The target is a bacterial chromate reductase.

Target sequence: MEGIIFITPEHNRSLPAALKNALDVGSRPYGKSVWNSKPAMIISSSISGISGFGANHHLRQSLTFLNMPTMQQPEIYLANVQDYFNEKGELVKEDSAKFLKDALKSYLNFAEKYLK

Starting nanobody, numbered sequentially along the chain: QVQLQESGGGLVQAGGSLRLSCAASGGTFLLIIMGWFRQAPGKEREFVAASDWVRDRTYYADSVRGRFTISRDNAKNTVYLEMNSLKPEDTAVYYCAANVLRPLGGLLVIEGQFWGQGTQVTVSS

Predicted complex (target, then binder):
């Protein structure tokens, strides 16, 4: 099974330019998109801790075109998700693992409906 | 990048026991599903057992239920298969397989399935 979990901060009410560029690069060349048909989940965050709504939904619009089945519920909005990983990209703490595990459970239940 | 290494295979008499190990290495990742498959000569590879960390569940093929036990040691990135009451029909090459969660530039990617090279289990008489 292959799937992608997007974790994105919100910049200027939208997703960061670097993430948009990654989507664009991975969609090329024509017919060889790395995104196509892979189930996705979006986790968005804001420094304010209130909302990542704009990033979440702007990303959903792009994923729709990239033909990614995207988990519709629950919507996941988190503060400070970057703290879940150290500078080497390793998952740092059991509390972060527990949250990620709960989110992954929702995602896998969703993704199984779209994967063989 | 992710590499799986099986060990613990060998020759054992029917009714005996054997423990297989599978260690995962090769970069930064979190193991989410690990399992065992086997392939006897001239047959298709078949599922044996799996451990799902996310759902806290284990799964077994009907042919091994009650005889085999899968377990995992997350600190060592290792999964085990305890095989008891072995039968000649259990003779096969046993393969470890895994799906991982890998951080990648602001994404988490679920990757796999990765496979080990296999370890031979032979149950005599």
């Amino acid at each position: 099974m292959e799937g992608i979990i997007f974790i994105t901060p919100e910049h200027n009410r939208s997703l960061p330019a670097a993430l948009k560029n990654a989507l664009d690069v991975g969609s090329r060349p024509y017919g060889k998109s790395v995104w196509n048909s892979k189930p996705a989940m979006i986790i968005s965050s804001s420094i304010s801790g209130i909302s990542g709504f704009g990033a979440n939904h702007h990303l959903r619009q792009s994923l729709t075109f990239l033909n990614m089945p995207t988990m519709q519920q629950p919507e996941i909005y988190l503060a400070n998700v970057q703290d879940y990983f150290n500078e080497k990209g390793e998952l740092v703490k059991e509390d972060s693992a527990k949250f990620l595990k709960d989110a992954l459970k929702s995602y896998l239940n969703f993704a199984e409906k779209y994967l063989k | 990048q992710v590499q799986l290494q099986e060990s613990g295979g060998g020759l054992v008499q029917a009714g005996g026991s054997l423990r297989l190990s599978c260690a995962a290495s090769g970069g930064t990742f979190l193991l989410i599903i690990m399992g065992w498959f086997r392939q006897a000569p001239g047959k298709e590879r078949e599922f044996v057992a799996a451990s799902d960390w996310v759902r806290d569940r284990t799964y077994y093929a009907d042919s091994v239920r009650g005889r085999f036990t899968i377990s995992r040691d997350n600190a060592k990135n290792t999964v085990y298969l305890e095989m008891n009451s072995l039968k000649p029909e259990d003779t096969a090459v046993y393969y470890c397989a895994a799906n991982v969660l890998r951080p990648l530039g602001g994404l988490l990617v679920i990757e796999g399935q990765f496979w080990g090279q296999g370890t031979q289990v032979t149950v005599s008489s």

The structures here are all computed, and every effect on binding is a judgment drawn from a modelled interface rather than a measurement.

Trial 1 makes the change L101R in the binder's CDR3, where Leu101 rests against Leu104 on a target helix. The variant ranks far worse than the starting design, and it cannot be placed on the target reliably. A likely reason is that arginine brings a charge into a greasy spot where it is costly to bury.

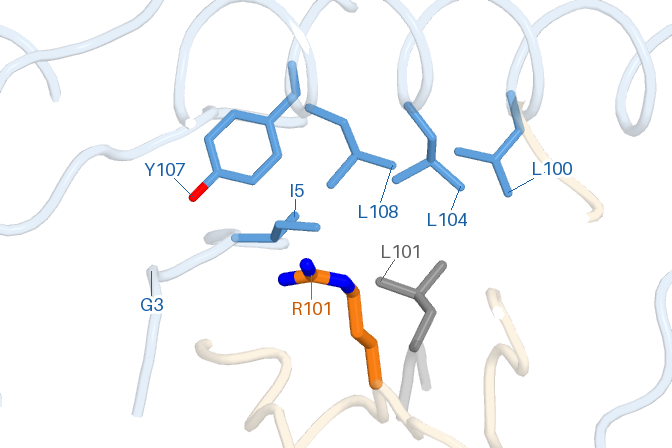
L101R near target Ile5, Leu104 and Leu108, with the old side chain gray, the new one orange and the target's residues blue. Here and below, any dashes link polar atoms that lie close in one sampled model; the text counts only contacts that most of the models share.

Trial 2 pairs L101M at that position with L107I, also in CDR3, where the binder's Leu107 touches target Ile4, Phe6 and Trp35. Together they are predicted to be neutral, so the starting design remains the running best. Met101 reaches target Leu100 as well as Leu104, while Ile107 keeps Ile4 and Phe6 but loses Trp35. Both sites seem to tolerate another hydrophobic residue, though a gain and a loss could be cancelling.

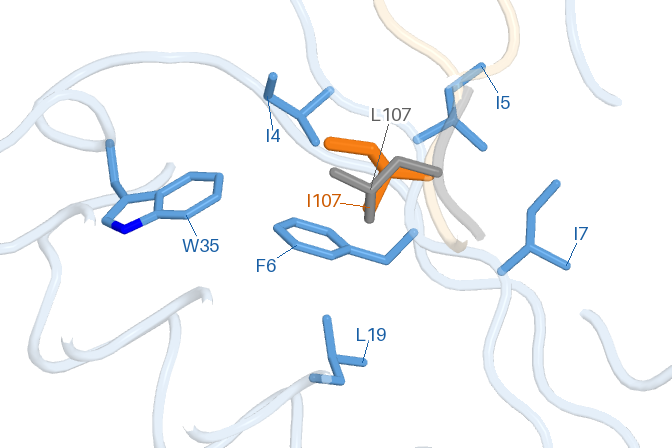
L107I beside target Ile4, Phe6 and Trp35.

Trial 3 combines T28S in CDR1 with V54I in CDR2. The binder's Thr28 touches target Gly89, and its Val54 lies against the helical residues Leu104, Lys105 and Leu108. The ranking hardly moves, and neither change is kept. Ser28 shifts to target Glu90 and Ile54 meets the same partners as valine, as might be expected of such conservative swaps.

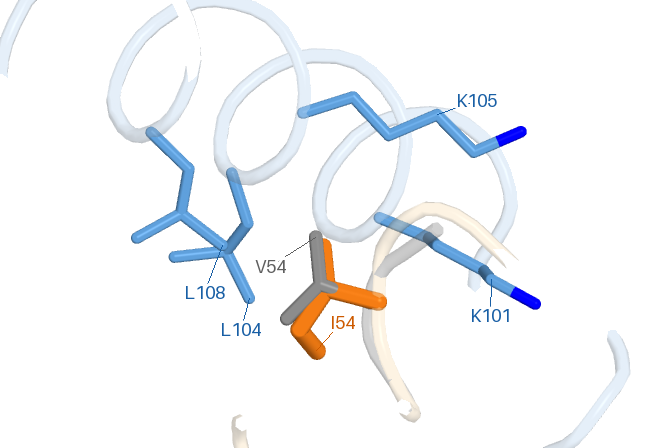
V54I among target Lys101, Leu104, Lys105 and Leu108.

Trial 4 tests R55G in CDR2, where the binder's Arg55 hydrogen bonds to target Asn109 and forms a salt bridge with Glu112. This is predicted to be deleterious. Gly55 makes no lasting contact with the target, so the lost polar interactions probably explain the drop, perhaps along with a floppier loop.

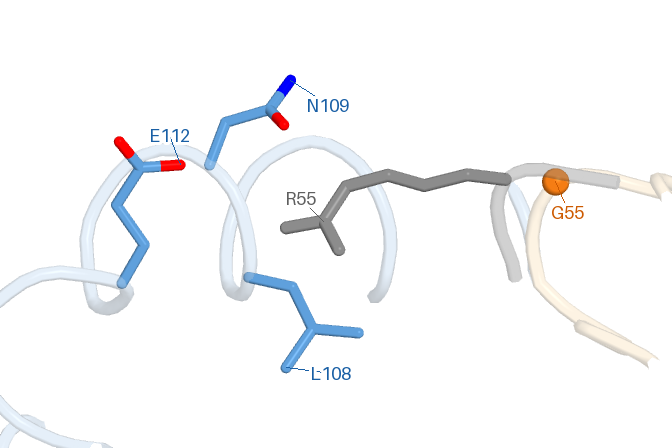
R55G next to target Leu108, Asn109 and Glu112.

Trial 5 joins V54S to L101R, replacing binder residues that both touch target Leu104. The pair ranks far worse and yields no dependable binding geometry. Serine offers little to a hydrophobic surface, but L101R did comparable damage alone, so this says little about Ser54.

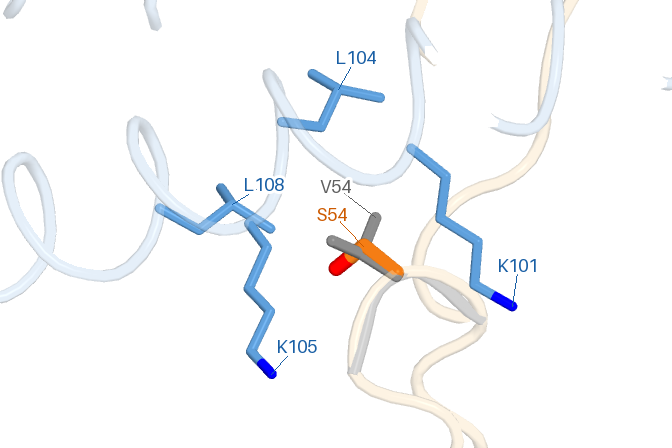
V54S, laid onto the earlier design's pose, near target Leu104, Lys105 and Leu108.

Trial 6 brings together I32R and L107A. The binder's Ile32, in CDR1, only grazes target Leu104, while Leu107 sits against Ile4, Phe6 and Trp35. The result ranks worse, and the binder's placement is too uncertain to read contacts from. Either a charge near the helix's leucines or the loss of bulk beside the aromatic rings could be responsible.

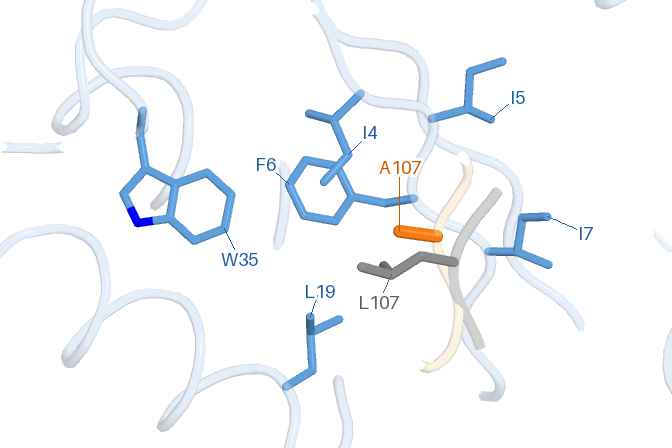
L107A near target Ile4, Phe6 and Trp35.

Trial 7 returns to V54I, at the contact with target Leu104, Lys105 and Leu108, and adds G112A in CDR3, where glycine just brushes target Glu2. This combination ranks better and becomes the running best. Both new residues keep their predecessors' contacts. Elsewhere, binder Arg55 gains target Lys105 and binder Leu101 gains Ile5, while binder Trp53 lets go of Lys101.

Since V54I made no difference alongside T28S, alanine may be helping by stiffening CDR3, but neither change is tested alone.

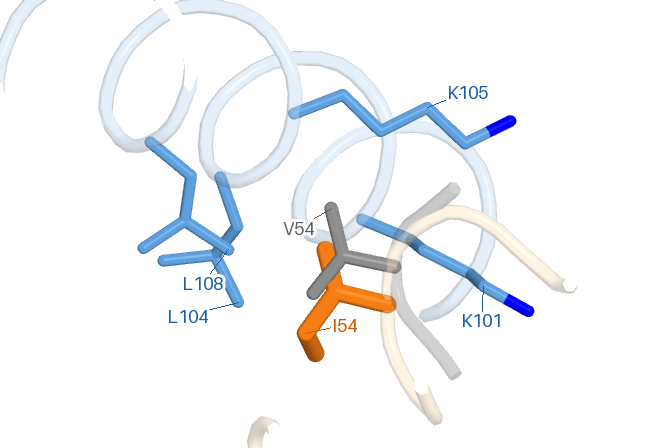
V54I against target Leu104, Lys105 and Leu108.

Trial 8 tries I54R, replacing the isoleucine that now covers target Leu104, Lys105 and Leu108. It ranks worse than the running best. Arg54 still touches Leu108, hydrogen bonds to its backbone and to Asn109, and forms a salt bridge with Glu112. However, it leaves Leu104 and Lys105, which binder Trp53 now contacts, and binder Arg55 loses its hold on Lys105 and Asn109. The new arginine appears to compete with its neighbor while giving up useful hydrophobic packing.

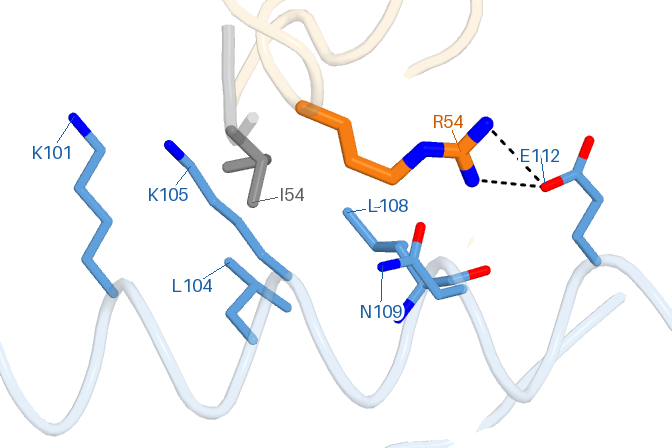
I54R with target Leu104, Leu108, Asn109 and Glu112.

Trial 9 introduces V109R in CDR3, where the binder's valine touches target Met1. The change is predicted to be strongly deleterious. Arg109 forms a salt bridge with target Glu2 and touches Ile4, but binder Ile110 loses its backbone hydrogen bond to Glu2. Binder Ile32 and Arg55 also lose contacts with the helix. The ion pair seems to come at the cost of shifting the wider interface.

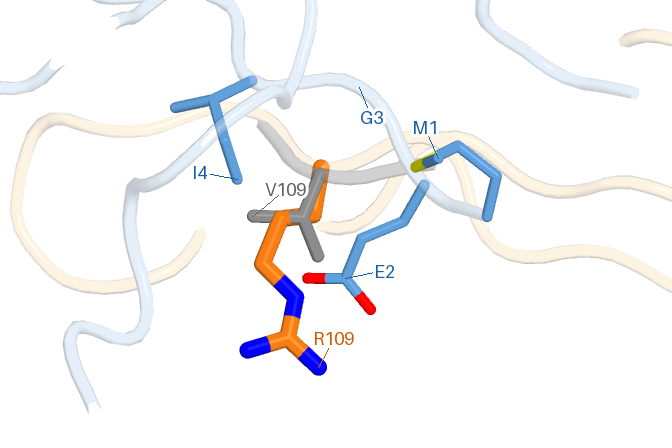
V109R beside target Met1, Glu2, Gly3 and Ile4.

Trial 10 couples L30M with I54F. The binder's Leu30, in CDR1, is only marginally in contact with target Leu104, and Ile54 occupies its usual place on the helix. The ranking is worse. Met30 touches target Leu91, while Phe54 keeps Leu104 and Leu108 but exchanges Lys105 for Lys101. A rigid ring may fit less neatly than isoleucine, although methionine could share the blame.

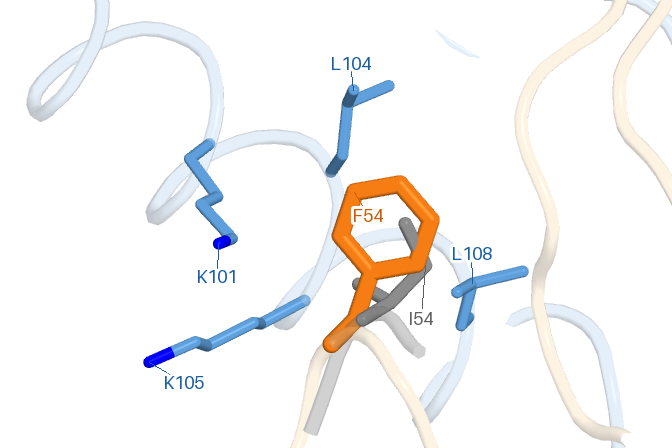
I54F among target Lys101, Leu104, Lys105 and Leu108.

Trial 11 makes the change T28A, trimming the binder threonine that touches Gly89 in the target. The effect is predicted to be neutral, and the running best stays. Ala28 has no persistent partner, which suggests that this contact contributes little.

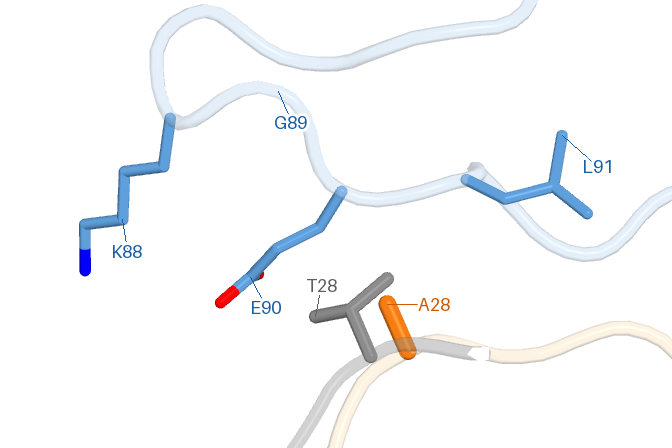
T28A near target Lys88, Gly89 and Glu90.

Trial 12 combines I54Y, at the helix contact, with I110M in CDR3. The binder's Ile110 makes backbone hydrogen bonds to target Glu2 and Gly3 and touches both, along with Tyr107. This variant ranks worse. Tyr54 loses target Leu104, and Met110 preserves the backbone bonds but trades its packing with Glu2 and Tyr107 for Leu115. Poorer hydrophobic fit at either site could account for the result.

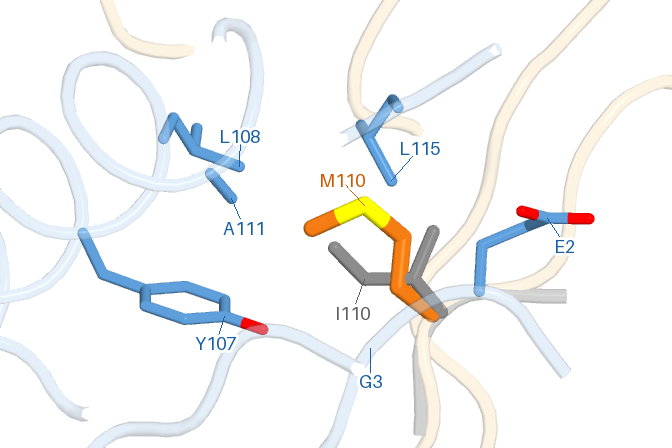
I110M near target Gly3, Tyr107 and Leu115.

Trial 13 tests G106L in CDR3, where the binder's glycine only skims target Ile7. The change is predicted to be beneficial and is carried into the running best. Leu106 forms a backbone hydrogen bond with Ile7 and leans on target Pro9. This extends the pairing between CDR3 and the target's strand, plausibly because leucine favors an extended backbone more than glycine does and adds a hydrophobic contact.

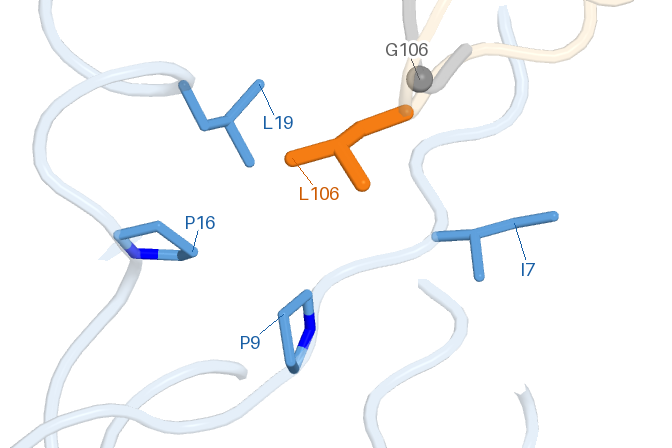
G106L beside target Ile7, Pro9 and Leu19.

Trial 14 pairs I54W, again on the helix, with L108T in CDR3. The binder's Leu108 makes a backbone hydrogen bond to target Ile5 and nestles against Ile5 and Ile7. The design ranks far worse. Trp54 keeps isoleucine's partners and adds target Lys101, but binder Asp56 loses its salt bridge to that lysine. Thr108 loses the backbone bond and touches Ile4 and Phe6 instead, and binder Leu106 detaches from Ile7 and Pro9. The strand pairing appears disrupted, though either change could be the cause.

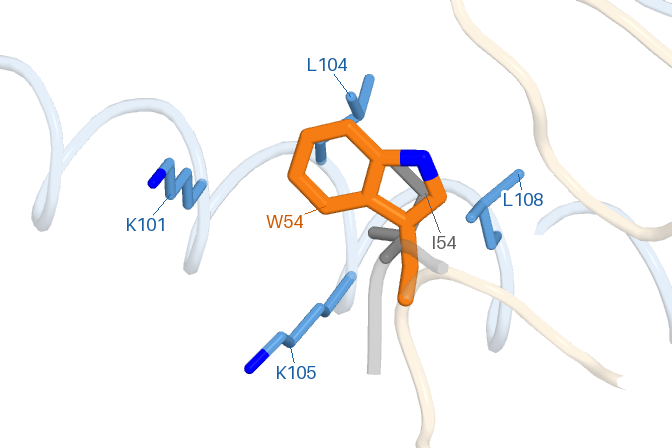
I54W with target Lys101, Leu104, Lys105 and Leu108.

Trial 15 makes the changes L108A and I110L. The binder's Leu108 has the same contacts with target Ile5 and Ile7, while Ile110 bonds to the backbone of Glu2 and Gly3 and touches Gly3 and Tyr107. The pair ranks better, and both changes are kept.

Ala108 gives up leucine's packing but retains the backbone bond to Ile5. Leu110 keeps only the Gly3 bond and touches target Leu108 in place of Tyr107. Binder Val109 gains Ile4, while Leu106 loses Pro9. These contacts do not clearly explain the gain, though the two side chains may fit better together between strand and helix.

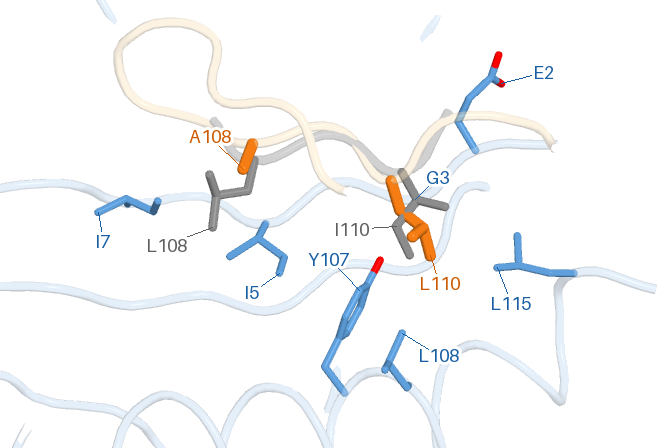
L108A and I110L among target Gly3, Ile5, Ile7, Tyr107 and Leu108.

That design is the best overall, carrying V54I, G106L, L108A, I110L and G112A. It ranks far better than the start, and its interface is predicted with confidence.

Final sequence: QVQLQESGGGLVQAGGSLRLSCAASGGTFLLIIMGWFRQAPGKEREFVAASDWIRDRTYYADSVRGRFTISRDNAKNTVYLEMNSLKPEDTAVYYCAANVLRPLGLLAVLEAQFWGQGTQVTVSS

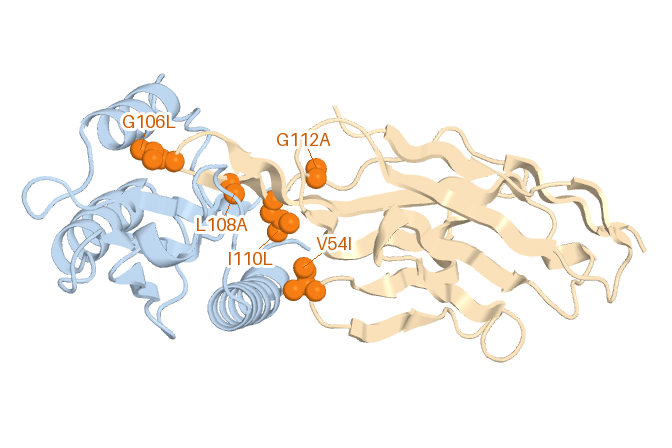
The final complex, with the target pale blue, the binder pale orange and side chains that differ from the start as orange spheres.

The predictions favor a CDR3 that pairs with the target's N-terminal strand, with binder positions 106, 108 and 110 making backbone hydrogen bonds to Ile7, Ile5 and Gly3. The preferred side chains are nonpolar: Leu106 by target Leu19, Leu107 against Ile4, Phe6 and Trp35, and Val109 on Ile4. Position 108 can be as small as alanine, at least with leucine at 110.

On the target's helix, they favor aliphatic residues at binder positions 32, 54 and 101 to cover Leu104 and Leu108. Charged residues belong alongside that patch, with binder Arg55 meeting Asn109 and Glu112, and Asp56 meeting Lys101. Binder position 28 appears to matter little.

The predictions argue against removing Arg55 or placing arginine at binder positions 54, 101 or 109, even where it forms a salt bridge. Aromatic residues at 54 also look unpromising, though each was tried with a second change. Above all, they favor keeping the backbone pairing along the strand and the hydrophobic contacts beside it.